The target is actin-related protein 2/3 complex subunit 3.

Target sequence: MFLERGTVTEMPAYNSTFVGDGHDRLVGNFVLLPLNTRFRGPAYAANSDYDIVDECLDLFRANSFFKNFEIKSPADRVLVYGILFTNSCLGQLRPGMSYNEAVKALTNLALDSFTLPGTVGFPLNNVYSVPVEDGAQMELLKGYLQQLRQELATRLLDRVYGAEKAQPSKFWLAFTRRKFMNKAL

Starting minibinder: SLNREFIPLINAVEYIVDNYSKDPELTKKSKKTIKKFRKIFKKNKKDAELIYKMMLQLMKIADAVLQ

A model of the two together, with the target as the first chain:
């Protein structure tokens, strides 16, 4: 049987470069990658200025075209979550929205209660497996995701509004109607 | 940085064209456009409006291939 179909499943631009990072800090199959953050929570500091939050934002638009995503390392589960949350953030923004309005909207979204990956009601649960009966581990995951969500919201605002803080970037708003893997948080 | 944002996008669209397009004429036209956009970006890395226009065209190429 000849299996060559012309499809390439490997593209460096899609998958996380943080392969092997954070291997000893798992909640189920969710790796708690280091974060450069001042928000309180369990994340360790990253070894460089570039962390998984930056990568989520850099790879968001490139991944927005795909309905399927192959997990190649534990870091990809964090990347997938970050892309889904970035899409939710963009959904709060509209043309002409002031910076102050956007800060309020995204801060509220980041701090709202949220469904944990791997629990009932979360999209893409085939990707995540978490020990729902272990309250301490689930609180660890929740605290980590609170940090991740706040960093994503904050840094997305910086990219969308830039230093001028006048108008939201059309470069970002063009992606508000795309759904990574046909899922939304 | 626009380099960290635009390069993954154009690489993804090129991958889509190379692996999913079933129309030789669309493939030929799209790869010519992608090659041109790489040159334009290299020379105009800080021109946000030009990069935005290129991004929109790349999205149209990807949509045409993926339907």
């Amino acid at each position: 049987m000849f299996l060559e179909r012309g499809t390439v499943t490997e593209m460096p631009a899609y998958n996380s470069t943080f392969v092997g990072d954070g291997h000893d800090r798992l909640v189920g199959n969710f790796v708690l990658l280091p974060l450069n953050t001042r928000f309180r929570g369990p994340a360790y500091a990253a070894n460089s200025d570039y962390d998984i939050v930056d990568e989520c934002l850099d790879l968001f638009r490139a991944n927005s075209f795909f309905k399927n995503f192959e997990i190649k390392s534990p870091a990809d589960r964090v990347l997938v979550y970050g892309i889904l949350f970035t899409n939710s953030c963009l959904g709060q923004l509209r043309p002409g929205m002031s910076y102050n309005e956007a800060v309020k909207a995204l801060t509220n979204l980041a701090l709202d209660s949220f469904t944990l990956p791997g629990t009932v009601g979360f999209p893409l649960n085939n990707v995540y497996s978490v020990p729902v009966e272990d309250g301490a581990q689930m609180e660890l995951l929740k605290g980590y995701l609170q940090q991740l969500r706040q960093e994503l919201a904050t840094r997305l605002l910086d990219r969308v509004y830039g230093a001028e803080k006048a108008q939201p970037s059309k470069f970002w708003l063009a992606f508000t109607r795309r759904k990574f893997m046909n899922k939304a948080l | 940085s626009l380099n960290r944002e635009f390069i993954p996008l154009i690489n993804a669209v090129e991958y889509i064209v190379d692996n999913y397009s079933k129309d030789p004429e669309l493939t030929k036209k799209s790869k010519k456009t992608i090659k041109k956009f790489r040159k334009i970006f290299k020379k105009n890395k800080k021109d946000a409006e030009l990069i935005y226009k290129m991004m929109l065209q790349l999205m149209k190429i990807a949509d045409a291939v993926l339907q």

Every structure here, and every gain, loss or lack of change, is a computed estimate rather than a measurement.

Step 1 is Y52E/K53E, in the binder's third helix. Y52 rests against target K170 and F171, while K53 has no lasting contact. The pair is predicted to boost binding greatly and becomes the reference. E52 forms a salt bridge with target R61, E53 forms one with K170, and both lie against F171. The binder also shifts, bringing its E5 against target D58 and its P8 against Y14. The likely reason is charge complementarity, with acids now facing basic target residues, though the separate contributions are unknown.

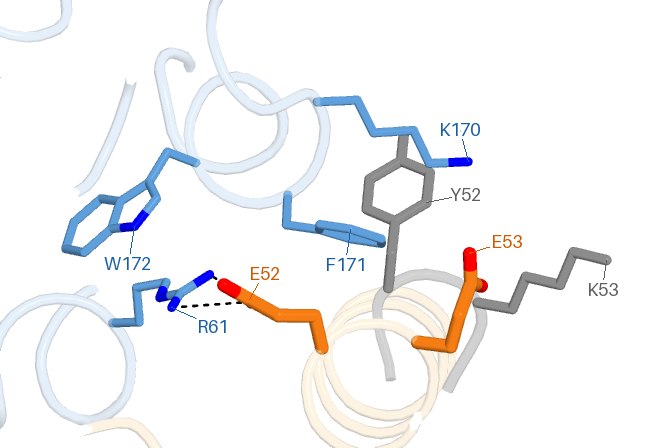
Y52E/K53E near target R61, K170, F171 and W172, with old side chains in gray, new ones in orange and target residues in blue. Here and below, any dashes link polar atoms that lie close in one sampled model; the text follows the consensus of the predictions, so the two can differ.

Step 2 tries E5N/M59D. E5, in the first helix, pairs with target R61 and R159 despite sitting near the like-charged D58. M59, in the third, lies against target F65, A174 and F175. In silico, the variant underperforms the reference by a wide margin. N5 keeps the D58 contact but has no salt bridges. D59 reaches target R177 and R178 and still touches F175, but leaves F65 and A174. The new ion pairs apparently cannot repay the lost ones and the lost nonpolar packing.

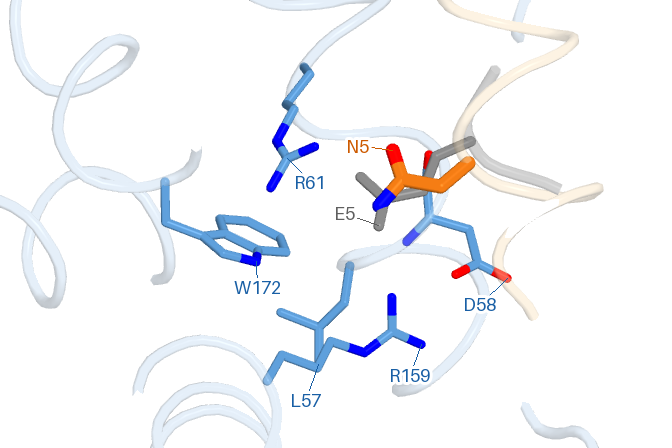
E5N near target D58, R61, R159 and W172.

Step 3, E5F/L66H, replaces the same arginine-paired glutamate along with L66, which only grazes target F65 and R178. This is predicted to diminish binding sharply. The variant cannot be placed reliably on the target, so there are no new contacts to read. A phenyl ring seems a poor substitute for an acid between arginines, but H66 may contribute too.

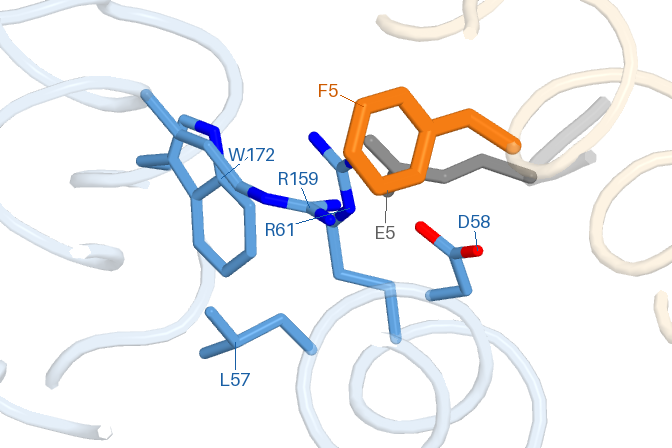
E5F near target D58, R61, R159 and W172.

Step 4 makes L2Q/M59V. Binder L2 brushes target R61, and M59 spans F65, A174 and F175. The result underperforms in silico. Q2 has no consistent partner, V59 keeps both phenylalanines but loses A174, and binder M55 comes away from R61. A short, branched valine may lack the reach this site needs, although the edit at position 2 clouds that reading.

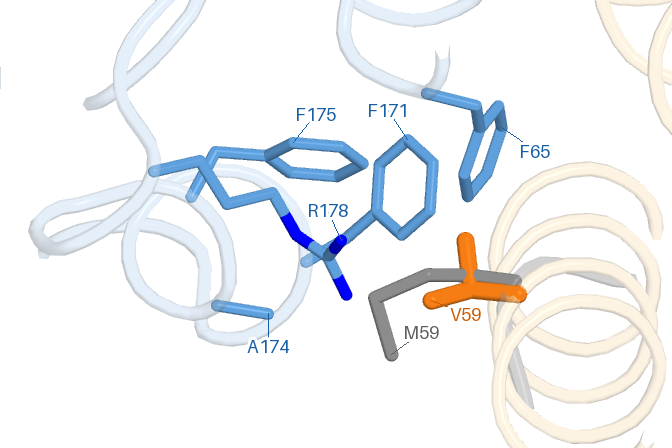
M59V near target F65, A174, F175 and R178.

Step 5 is E52R/E53Q, changing the glutamates that pair with target R61 and K170 and flank F171. Predicted binding is greatly diminished. R52 still lies on F171, but both salt bridges are gone and Q53 makes no regular contact. Putting a positive charge near R61 probably adds repulsion to the lost attraction, which agrees with step 1.

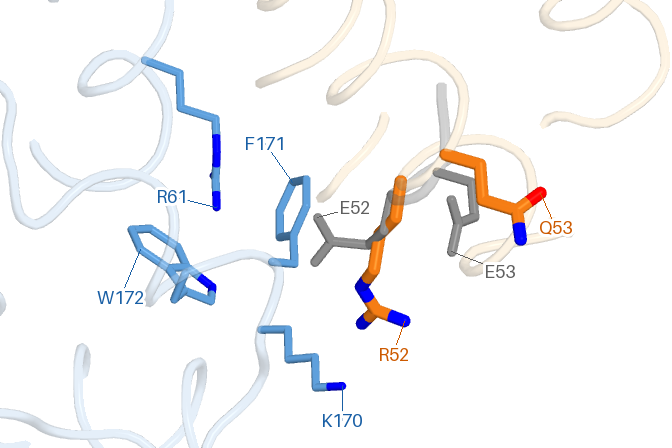
E52R/E53Q near target R61, K170, F171 and W172.

Step 6 combines E52D/L66A. E52 contacts target R61 and F171, and L66 skims F65 and R178. The combination underperforms the reference in silico. D52 retains both the salt bridge and the ring contact, while A66 no longer reaches the target. The cost could come from the shorter acid's geometry, the loss of the leucine's light contact, or both.

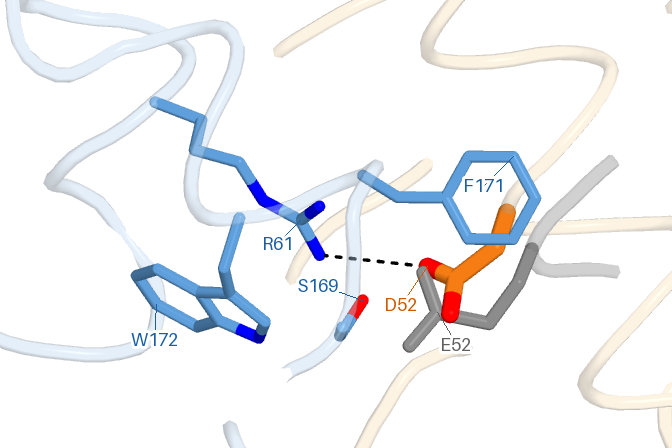
E52D near target R61, S169, F171 and W172.

Step 7 is M59K/D63E, both in the third helix. M59 covers target F65, A174 and F175, and D63 forms a salt bridge with R178. These edits are predicted to boost binding, and the variant becomes the reference. K59 keeps the methionine's contacts and adds a hydrogen bond to the backbone of A174, while E63 maintains the R178 pairing. Lysine plausibly does two jobs here, with its long hydrocarbon stem against the rings and its amine bonding to the backbone. Glutamate also favors helices more than aspartate does, so either edit could be helping.

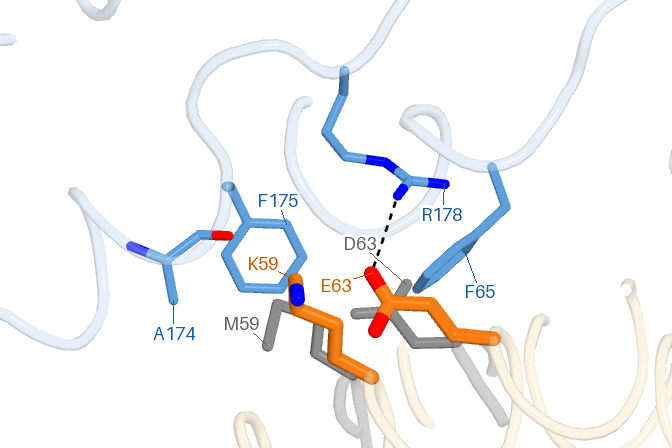
M59K/D63E near target F65, A174, F175 and R178.

Step 8 brings P8A/Y20K to the first helix. P8 sits against target Y14 and L59, whereas Y20 has no persistent contact. The variant outperforms in silico and is carried forward as the reference. A8 only lightly meets target D58, L59 and A62, and K20 stays off the interface. Other binder residues gain contacts: S1 makes a backbone hydrogen bond with target D58, E5 meets W172, and Y15 meets F66. Removing a proline may let the helix form more regularly and settle against the target, though an indirect effect of K20 cannot be excluded.

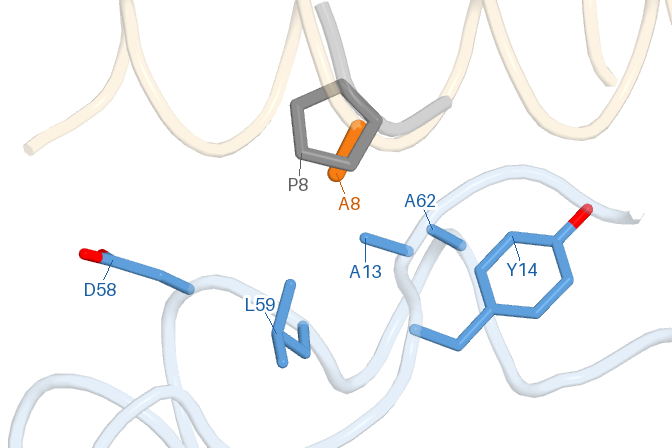
P8A near target Y14, D58, L59 and A62.

Step 9 tests S1K/M55E. S1 makes that backbone hydrogen bond with target D58, and M55, in the third helix, leans on R61. The computed effect is to diminish binding substantially. The binder's new E55 pairs with R61 and touches F171, but K1 loses the hydrogen bond. Binder R4 moves off D58 toward the target's own E55, and binder E5 leaves W172. The first helix may be less well seated, or another acid may crowd E5 and E52 around R61. An added salt bridge does not guarantee a better prediction.

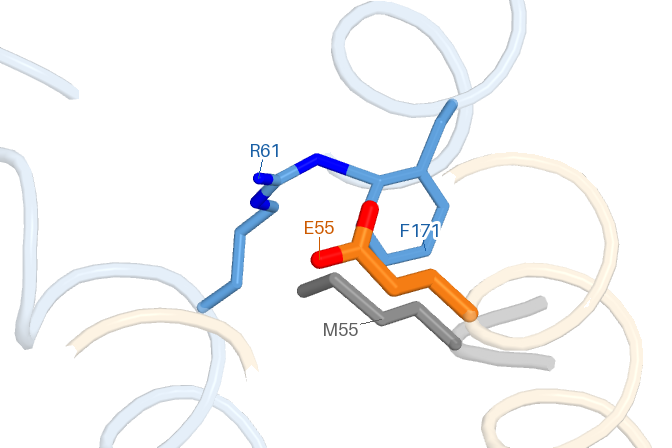
M55E near target R61 and F171.

Step 10 is E5Q/E52Q. E5 pairs with target R61 and R159 and touches D58 and W172, while E52 pairs with R61 and touches F171. The design underperforms heavily in silico, and no trustworthy bound arrangement emerges. Glutamine has nearly the size and shape of glutamate, so this suggests that the negative charge itself matters at one or both positions.

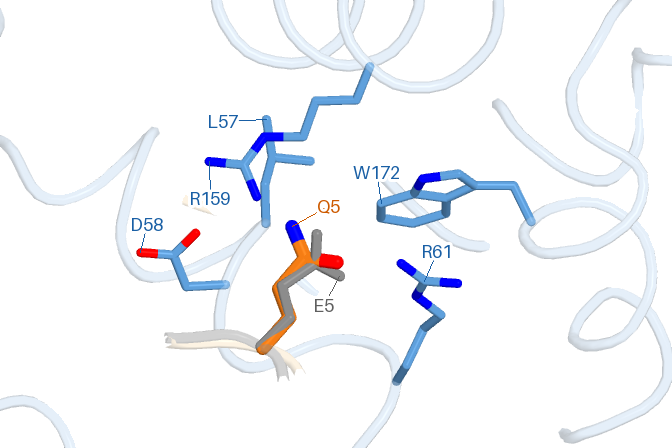
E5Q near target D58, R61, R159 and W172, with the variant superimposed on the reference's pose.

Step 11, E5M/E52K, swaps the same two partners of target R61 for a nonpolar and a basic residue. It is predicted to diminish binding severely, and the binder's placement is again too uncertain to interpret. Methionine cannot form a salt bridge and lysine should repel arginine, so R61 presumably loses its acidic counterparts on both helices.

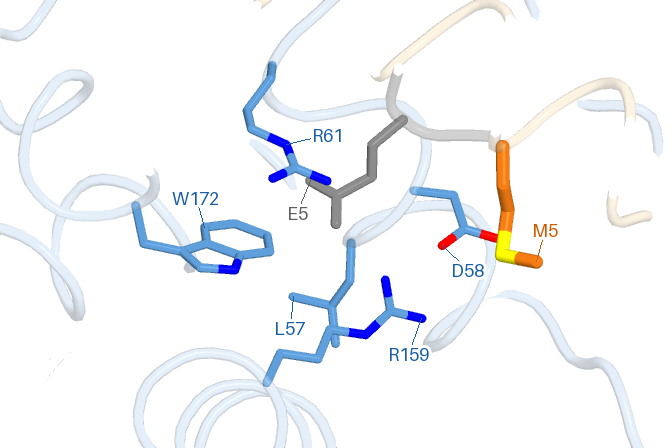
E5M near target D58, R61, R159 and W172.

Step 12 pairs E52D/K59L. E52 sits against target R61 and F171, and K59 lies across F65, A174 and F175 while bonding to the A174 backbone. The variant falls far short of the reference in silico. D52 keeps its partners. L59 retains the packing and also touches R178, but cannot make the hydrogen bond. That suggests the lysine's polar tip is valuable and nonpolar contact alone does not replace it, although D52 may share the cost.

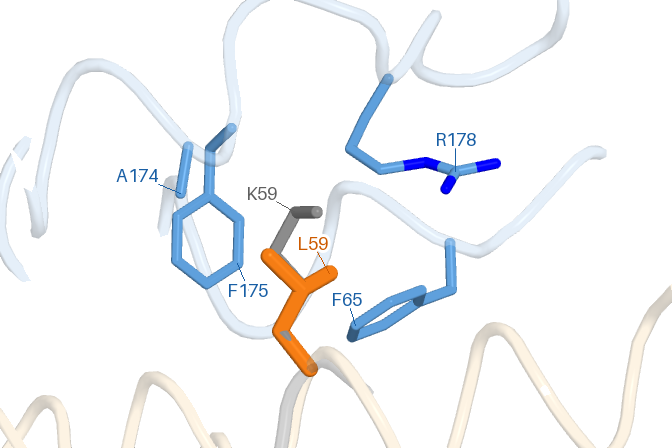
K59L near target F65, A174, F175 and R178.

Step 13 is R4Q/E52D. R4, early in the first helix, rests on target Y50 and D58, and E52 contacts R61 and F171. Together the edits are predicted to diminish binding. Q4 trades the arginine's partners for target F2, which binder A8 now touches too. D52 holds its contacts, but binder E49 slips off F171. Arginine probably suits the neighborhood of a tyrosine and an aspartate better than glutamine does, but its effect is not isolated.

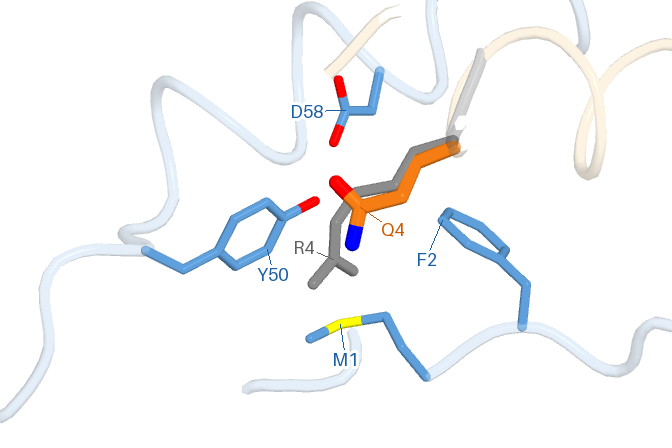
R4Q near target F2, Y50 and D58.

Step 14 makes E52D/L66D. E52 has its usual partners, target R61 and F171, and L66 now lies against F65. This variant underperforms in silico. D52 preserves both contacts, while D66 drops out of the interface, as might be expected of a short acid beside a phenyl ring. Every design with D52 trails its reference, which hints that glutamate's extra length helps, but each also carries a second edit.

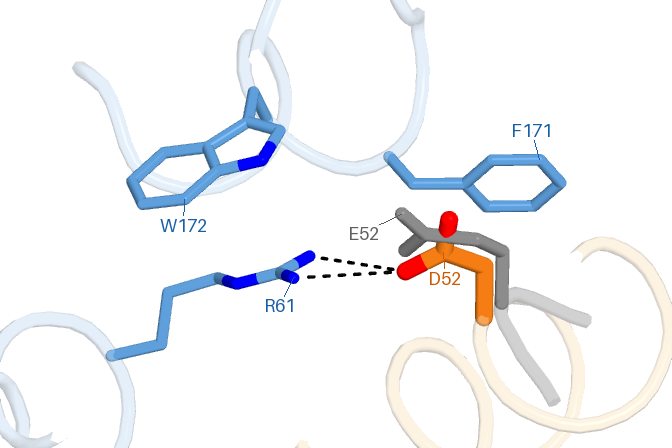
E52D near target R61, F171 and W172.

Step 15 is N19G/E52I. N19, in the first helix, makes no sustained contact, and E52 engages target R61 and F171. The prediction is that binding is strongly diminished. I52 stays on F171 without the salt bridge, and G19 remains off the target. Binder E5, L9 and E49 lose their contacts with W172, A62 and F171, respectively. As with tyrosine and arginine at position 52, touching the ring seems insufficient without an acid for R61. Glycine may also loosen the first helix.

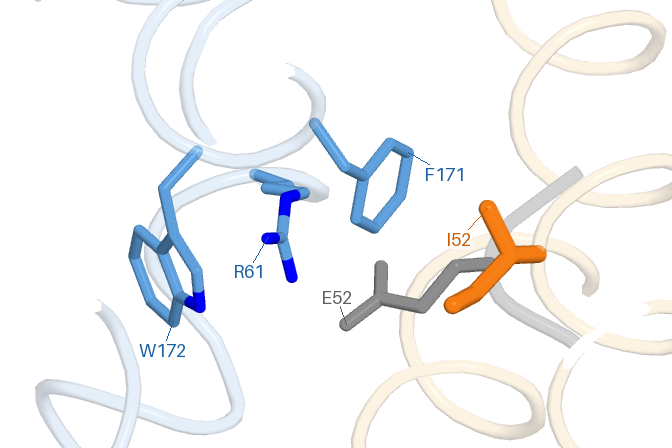
E52I near target R61, F171 and W172.

The best design overall is the reference from step 8, carrying P8A/Y20K/Y52E/K53E/M59K/D63E. It far outperforms the starting binder in silico, and its interface is predicted with confidence.

Final sequence: SLNREFIALINAVEYIVDNKSKDPELTKKSKKTIKKFRKIFKKNKKDAELIEEMMLQLKKIAEAVLQ

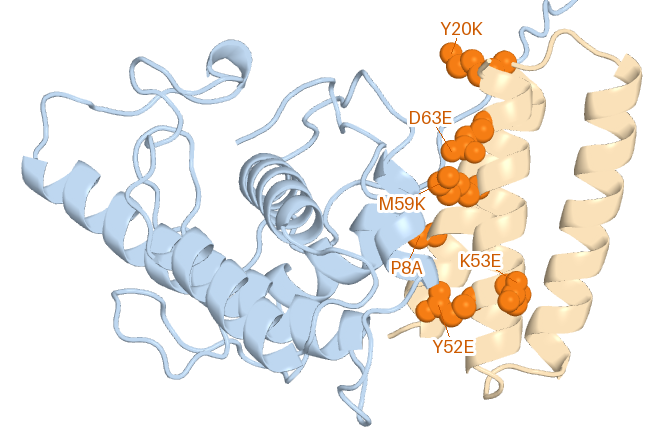
The whole final complex, with the target in pale blue, the binder in pale orange and side chains that differ from the start as orange spheres.

Against this target, the predictions favor glutamates at binder positions 5 and 52, both pairing with target R61 and E5 also reaching R159. Glutamate at 53 belongs to the favored set too, although in the final model it lies against F171 without a steady bridge to K170. Position 59 does best with lysine, which can cover target F65, A174 and F175 and bond to the backbone. It arrived with E63, whose R178 pairing is not steady in the final model.

Nonpolar contacts carry much of the rest. Binder L9, A12, Y15, I16, A62 and L66 cover the patch around target F65 and F66, and binder L56 meets F171, though of these only L66 was varied. In the first helix, the predictions favor keeping S1 and R4 near target D58 and using alanine rather than proline at 8.

The predictions disfavor neutral or basic residues at 5 and 52, and, less certainly, aspartate at 52, another acid at 55, aspartate, valine or leucine at 59, and replacing L66. Because every step changed two residues, these single-position preferences remain inferences.